Mutating a helical minibinder against a DUF1330 domain protein

The starting design is a 65-residue minibinder with two helices, and it has no reliably modelled position on its target, a DUF1330 domain-containing protein from Actinomycetes. All structures and binding outcomes here are computer predictions, not measurements.

Target: MAKGYWVSVYPAISGPERLTAYDKLAGAAVQAGGGRVLSVGGRVVAHEAGITQRVVLIEFDSFEQAVAAYESEAYQKALVALPDSFERDFRIVEGVERDFRIIGGVY

Starting design: SSKEEIIRMLERMLDILDEMVDEIERRMEENGGDDEDDEEAEEILWILYNMEFMIGAILYKIKNQ

Predicted structure:
Amino acid sequence: MAKGYWVSVYPAISGPERLTAYDKLAGAAVQAGGGRVLSVGGRVVAHEAGITQRVVLIEFDSFEQAVAAYESEAYQKALVALPDSFERDFRIVEGVERDFRIIGGVY
Amino acid sequence: SSKEEIIRMLERMLDILDEMVDEIERRMEENGGDDEDDEEAEEILWILYNMEFMIGAILYKIKNQ
Repeated sequence: MAKGYWVSVYPAISGPERLTAYDKLAGAAVQAGGGRVLSVGGRVVAHEAGITQRVVLIEFDSFEQAVAAYESEAYQKALVALPDSFERDFRIVEGVERDFRIIGGVY
Repeated sequence: SSKEEIIRMLERMLDILDEMVDEIERRMEENGGDDEDDEEAEEILWILYNMEFMIGAILYKIKNQ
């Protein structure tokens, strides 16, 4: 089964922000949804149209699980605490099927 | 129990992190928000926010075992 991923790009922090309430609730909600953090606060190199901003990557066992985690009561509650000033580029993405066979190639 | 003790310690860590974030954000407001010191402070803020996120995840795991 292909994995599911949360990919979010955060804006620069400008002025006083109250992200602490969101972070505490979001950490619990992601754990409850079965998410695994792959990257948080790591270095970013941007090319072409990309921008150098903080990126967070979280892996789930399936695309459906990633969607369900976002829609969960726990995570929706965390979103209420996210300041309006944080307009993230937030995407849920389906991964490549691991056993997928390409003509001439095998993983 | 030691489980309850670990939970209390993690909750104290969240309180300390909250205080650190509040202090850094307060100093950024006083400095006007555009100098190189504010860029370093923002990097530290993101690290502190990430720590709070991870502690929240740990607390959930421990409380729901």

Each mutant is made from, and compared with, the best design so far, called the reference. Mutations are always in the binder.

D22→Y, in the first helix, leaves the ranking essentially unchanged. The binder lacks a dependable placement with either aspartate or tyrosine, so contacts offer no explanation.

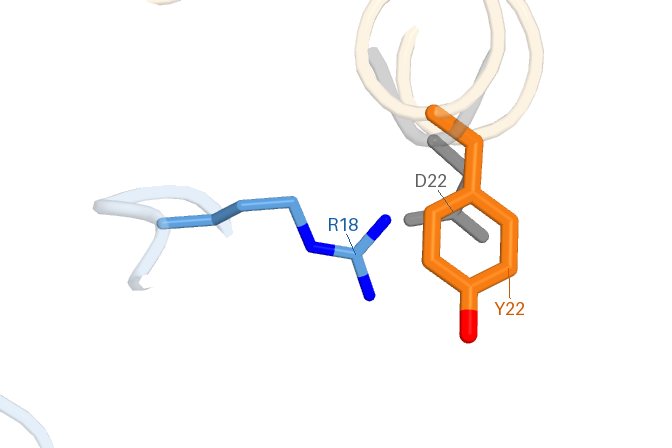
D22→Y near target R18, with the old side chain gray, the new one orange and target residues blue. These views use one predicted model apiece and draw its polar contacts as dashes; the discussion ignores those that don't recur across predictions.

I47→D, in the second helix, is predicted to improve binding. The binder now adopts a defined position, yet D47 makes no lasting contact with the target. The effect is presumably indirect, perhaps because a charge here discourages competing arrangements. This mutant becomes the reference.

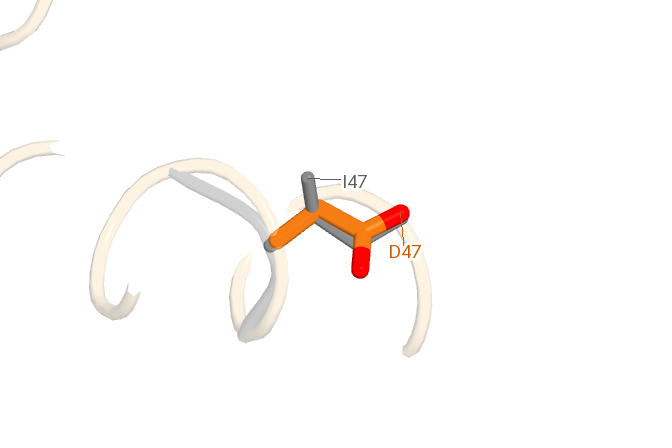
I47→D, with no target residue close enough to be drawn.

W46→D is computed to be strongly unfavorable. In the reference, the tryptophan lies against target Y10, I13, L19, R54 and F86, a largely hydrophobic patch. With a small, charged aspartate the binder loses its defined position, suggesting that the ring is an anchor.

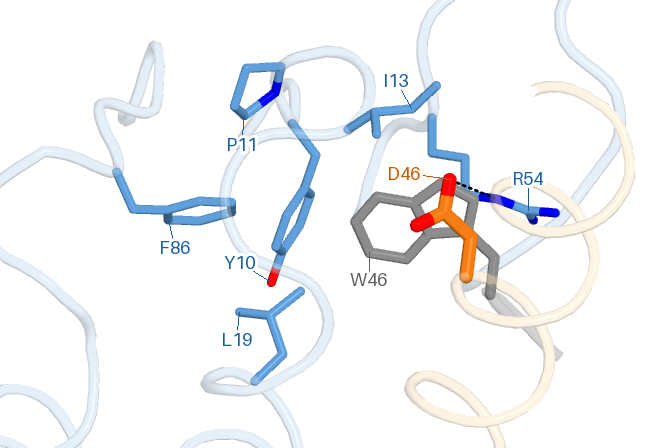
W46→D with target Y10, P11, I13, L19, R54 and F86.

F53→K ranks far lower. The phenylalanine, two turns further along, covers D23, A26, G27 and V30 on a target helix and V37 on a strand. Lysine brings a charge to this mostly nonpolar surface, and no reliable complex emerges.

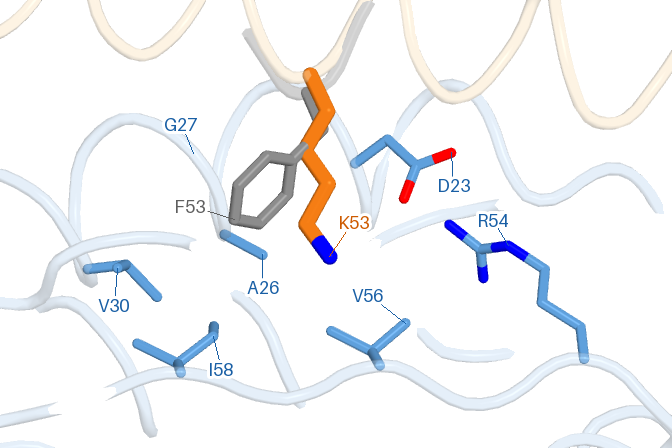
F53→K laid onto the earlier design's pose, with target D23, A26, G27, V30, R54, V56 and I58.

W46→T is predicted to impair binding severely, and the placement again becomes uncertain. Threonine is neutral, so charge alone cannot account for the aspartate result. Both are probably too small to span the patch from target Y10 to F86.

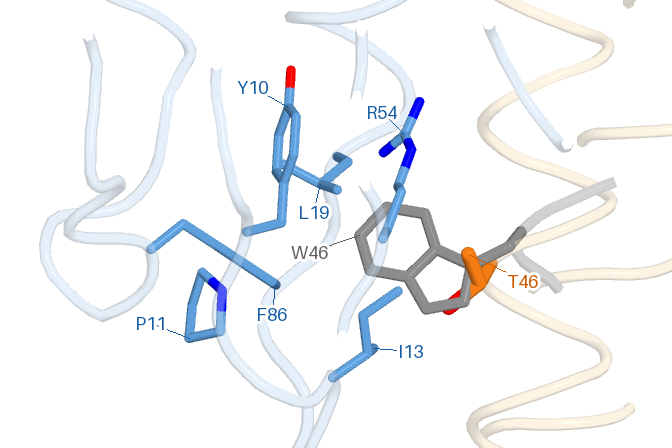
W46→T with target Y10, P11, I13, L19, R54 and F86.

F53→L is computed to be very unfavorable. Leucine keeps the position hydrophobic, but the binder no longer settles on the target. The shallow surface at target A26 and G27 seems to need the breadth of a flat ring.

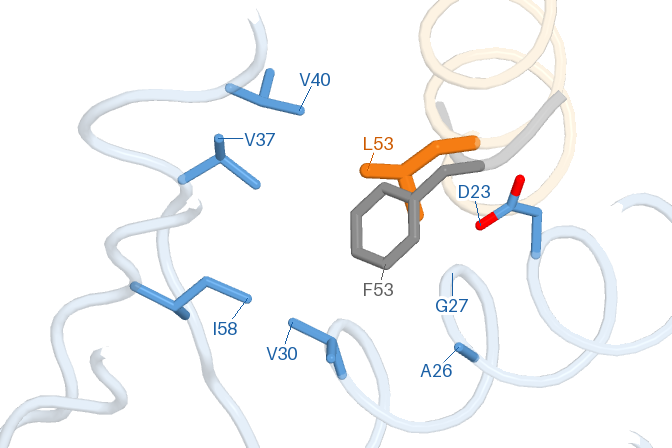
F53→L laid onto the earlier design's pose, with target D23, A26, G27, V30, V37, V40 and I58.

F53→S is predicted to weaken binding greatly, leaving no dependable complex. Serine offers neither bulk nor nonpolar surface to target V30 and V37, consistent with a need for both.

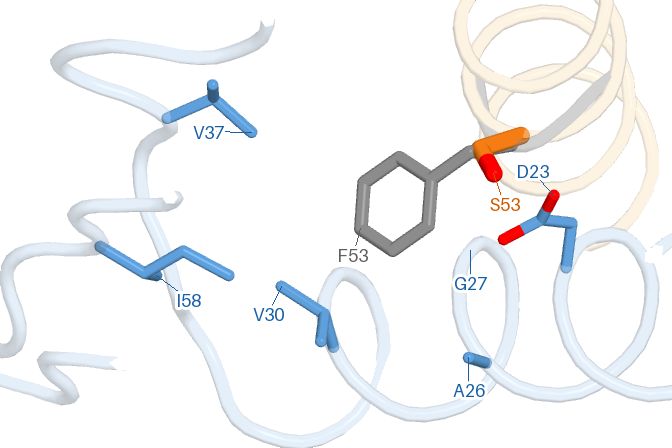
F53→S laid onto the earlier design's pose, with target D23, A26, G27, V30, V37 and I58.

W46→R ranks much lower. Arginine is large, but it would put a positive charge beside target R54, among hydrophobic residues. The defined placement disappears, so size alone appears insufficient.

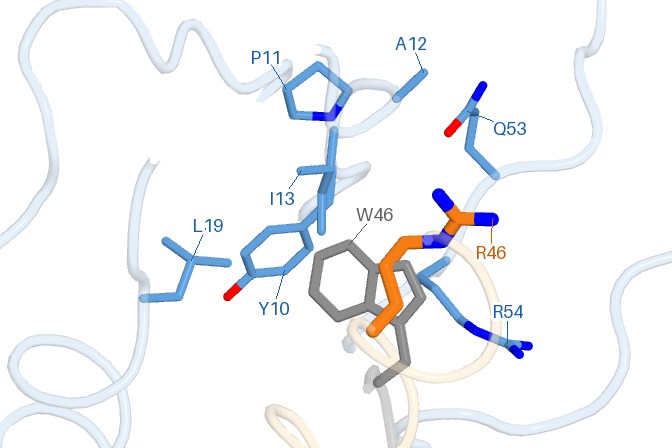
W46→R with target Y10, P11, A12, I13, L19, Q53 and R54.

E52→I is predicted to strengthen binding. The glutamate touches target T20 and K24 but sits near the like charge of target D23. Isoleucine rests against all of them, probably gaining by replacing repulsion with nonpolar contact. Elsewhere, binder D18 trades its salt bridge with target K24 for a hydrogen bond to target T20, and binder E42 and Y49 reach target A12 and I13, respectively. The mutation is carried forward.

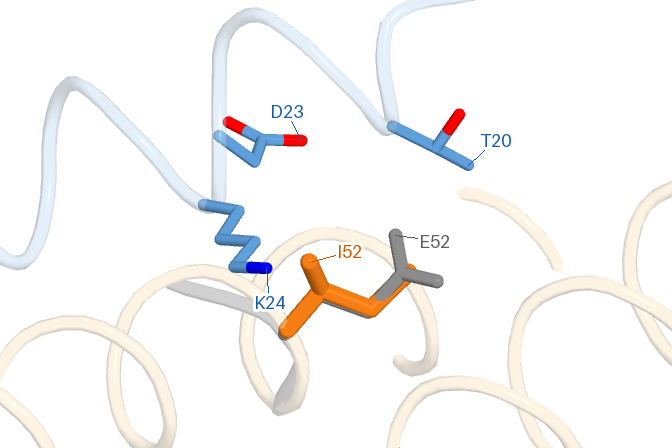
E52→I with target T20, D23 and K24.

A57→E is predicted to be very harmful. Alanine sits against target G27, whereas with glutamate the binder has no trustworthy position. A carboxylate is likely hard to accommodate so close to the target helix.

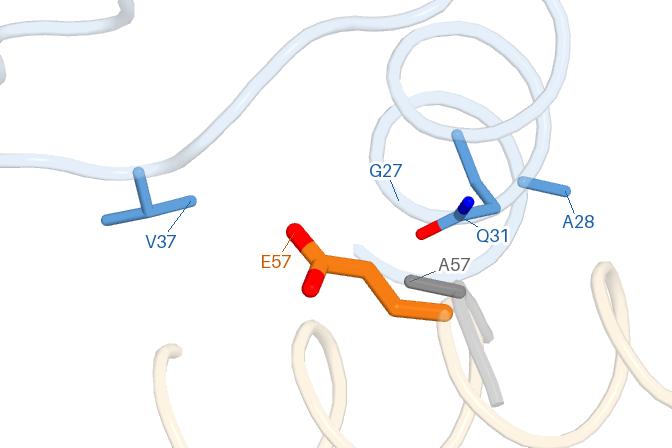
A57→E laid onto the earlier design's pose, with target G27, A28, Q31 and V37.

G56→S is computed to be favorable. Glycine only grazes target K24, G27 and A28, while serine makes fuller contact with K24 and G27. It may fill a small gap and stiffen the binder's helix. Among other shifts, binder M54 reaches target V37 and V40, and binder D18 returns from target T20 to its salt bridge with K24. This is the new reference.

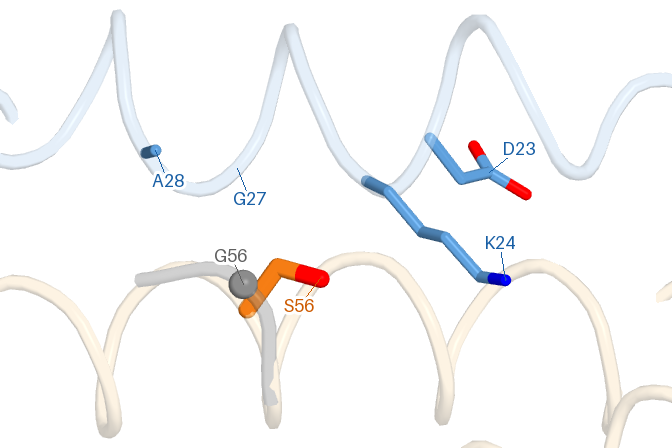
G56→S with target D23, K24, G27 and A28.

E42→D is predicted to impair binding. Glutamate lies along A12 and I13 in a target loop and hydrogen-bonds to the I13 backbone. Aspartate keeps the charge but merely brushes I13, apparently too short to make that bond.

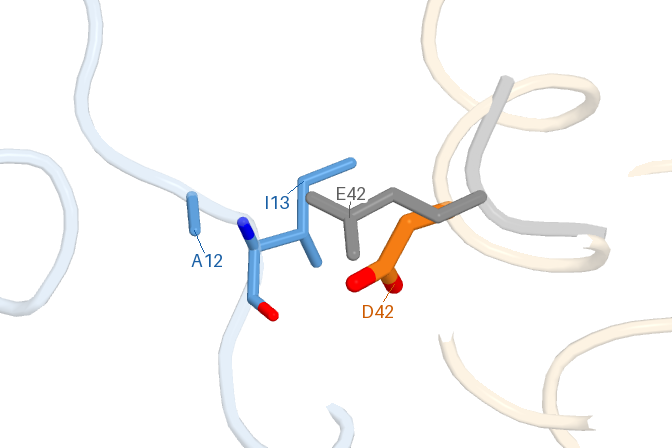
E42→D with target A12 and I13.

Y49→H ranks about level with the reference. Both rings contact target L19 and T20, and histidine also touches and hydrogen-bonds to target D23. Binder F53 meanwhile loses target D23 and gains V37. The new bond brings no evident net benefit, and the reference stays.

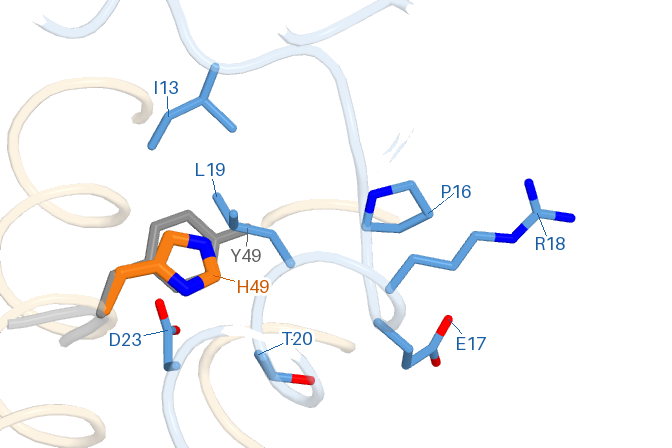
Y49→H with target I13, P16, E17, R18, L19, T20 and D23.

M28→W + W46→L is predicted to weaken binding. W28 reaches target I13, S14 and G15, where methionine had no stable contact, and binder E25 and E29 gain polar links to target R18. L46, however, retains only target I13 and R54, giving up Y10, L19 and F86. The smaller anchor is a plausible cause, though this pair does not separate the mutations.

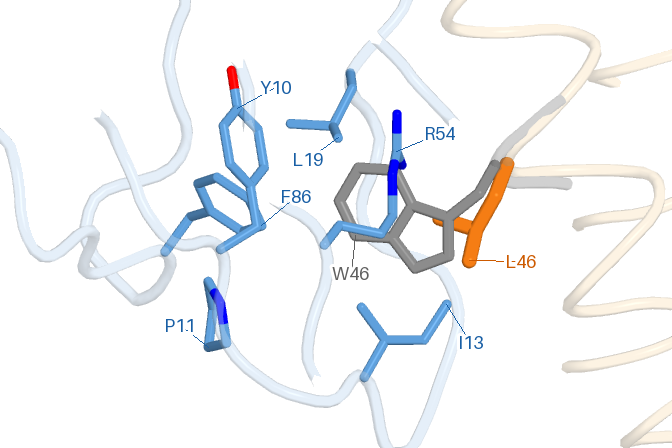
W46→L with target Y10, P11, I13, L19, R54 and F86.

D22→N + K61→D is predicted to be harmless, without being helpful. N22 gives up the aspartate's salt bridge to target R18, while position 61 touches target Q31 with either charge. Binder E25 and M28 gain contacts around target G15 to R18, and binder E42 loses its hydrogen bond to target I13. These changes may offset one another, and neither mutation is kept.

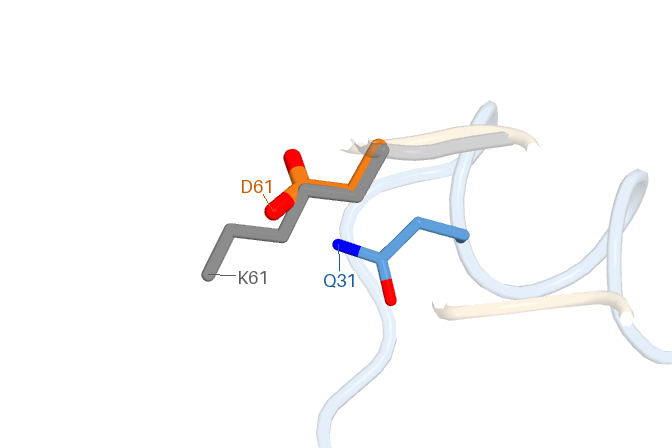
K61→D with target Q31.

Y49→H + A57→M ranks higher. Histidine again keeps target L19 and T20 and adds the hydrogen bond to D23. Methionine extends beyond alanine's contact with target G27 to V30, Q31 and V37. Since Y49→H alone made little difference to this same reference, methionine is the likely source of the gain, possibly in concert with histidine. The contrast with glutamate suggests that position 57 accepts length if it is nonpolar. Both mutations are carried forward.

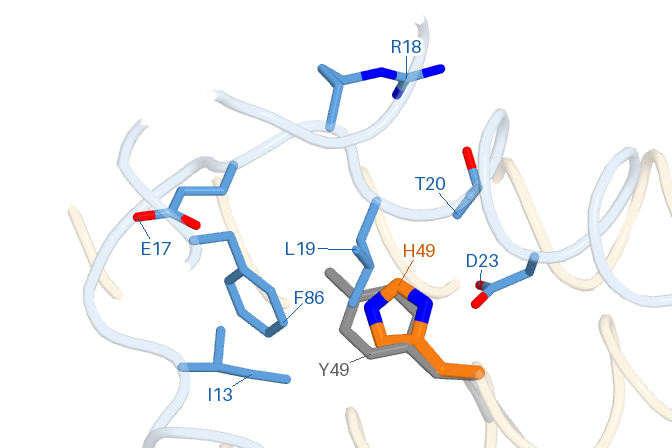
Y49→H with target I13, E17, R18, L19, T20, D23 and F86.

M28→W on its own has no appreciable effect on predicted binding and is not retained. Tryptophan meets target I13 and S14, which methionine does not steadily reach, but extra contact at this edge appears to be worth little. Although the reference has changed, this supports attributing the earlier pair's loss to W46→L.

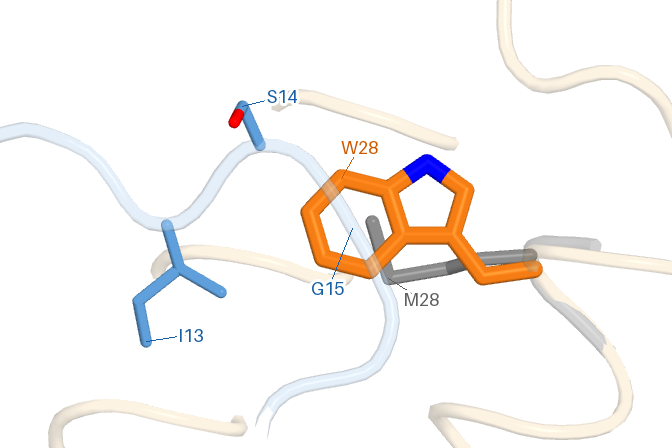
M28→W with target I13, S14 and G15.

E42→D, made in the current reference, ranks about the same. As before, aspartate loses target A12 and the I13 backbone hydrogen bond, and binder E29 also leaves target P16. The contacts do not explain why shortening is now tolerated, though the additions at 49 and 57 may make the loop less important. Glutamate stays.

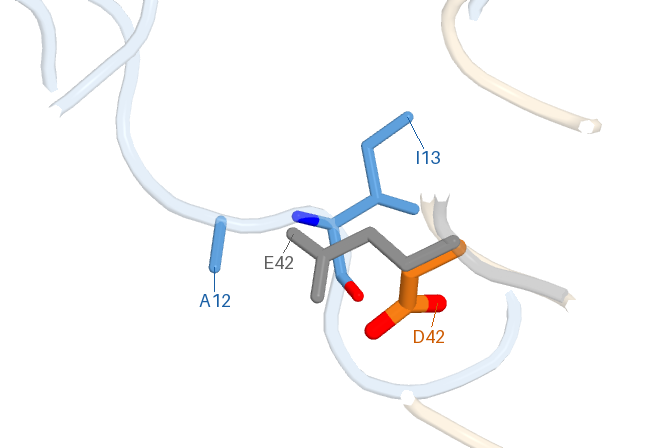
E42→D with target A12 and I13.

The best design carries I47→D + Y49→H + E52→I + G56→S + A57→M. It ranks far higher than the start, and its interface is modelled with confidence.

Final design: SSKEEIIRMLERMLDILDEMVDEIERRMEENGGDDEDDEEAEEILWDLHNMIFMISMILYKIKNQ

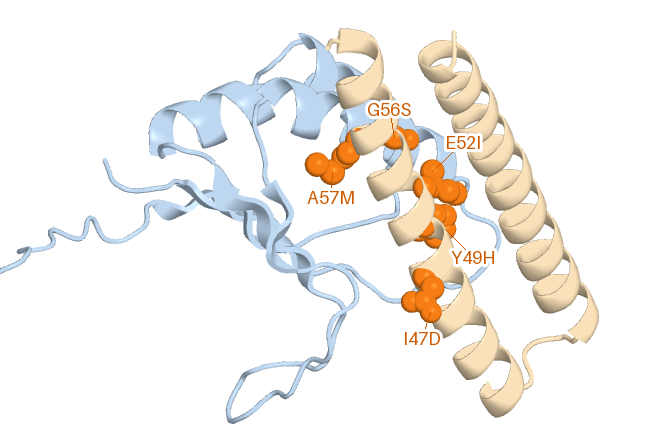
The final complex, with the target pale blue, the binder pale orange and side chains that differ from the start as orange spheres.

The predictions favor a binder whose second helix carries the interface on two aromatic anchors: W46 against target Y10, I13, R54 and F86, and F53 against target A26, G27 and V30. Around them, they favor nonpolar isoleucine at 52 beside target D23, a small serine at 56 against target K24 and G27, and a long nonpolar methionine at 57 reaching target V30 and V37. Aspartate is preferred to isoleucine at 47, despite lying outside the contact surface. Glutamate is the safer choice at 42 for reaching the target I13 backbone, though its advantage depends on context. Position 49 accepts either tyrosine or histidine, and the mutations tried at 22, 28 and 61 bring no evident gain. The predictions argue against smaller or charged replacements for either anchor, even leucine, and against glutamate at 52 or 57.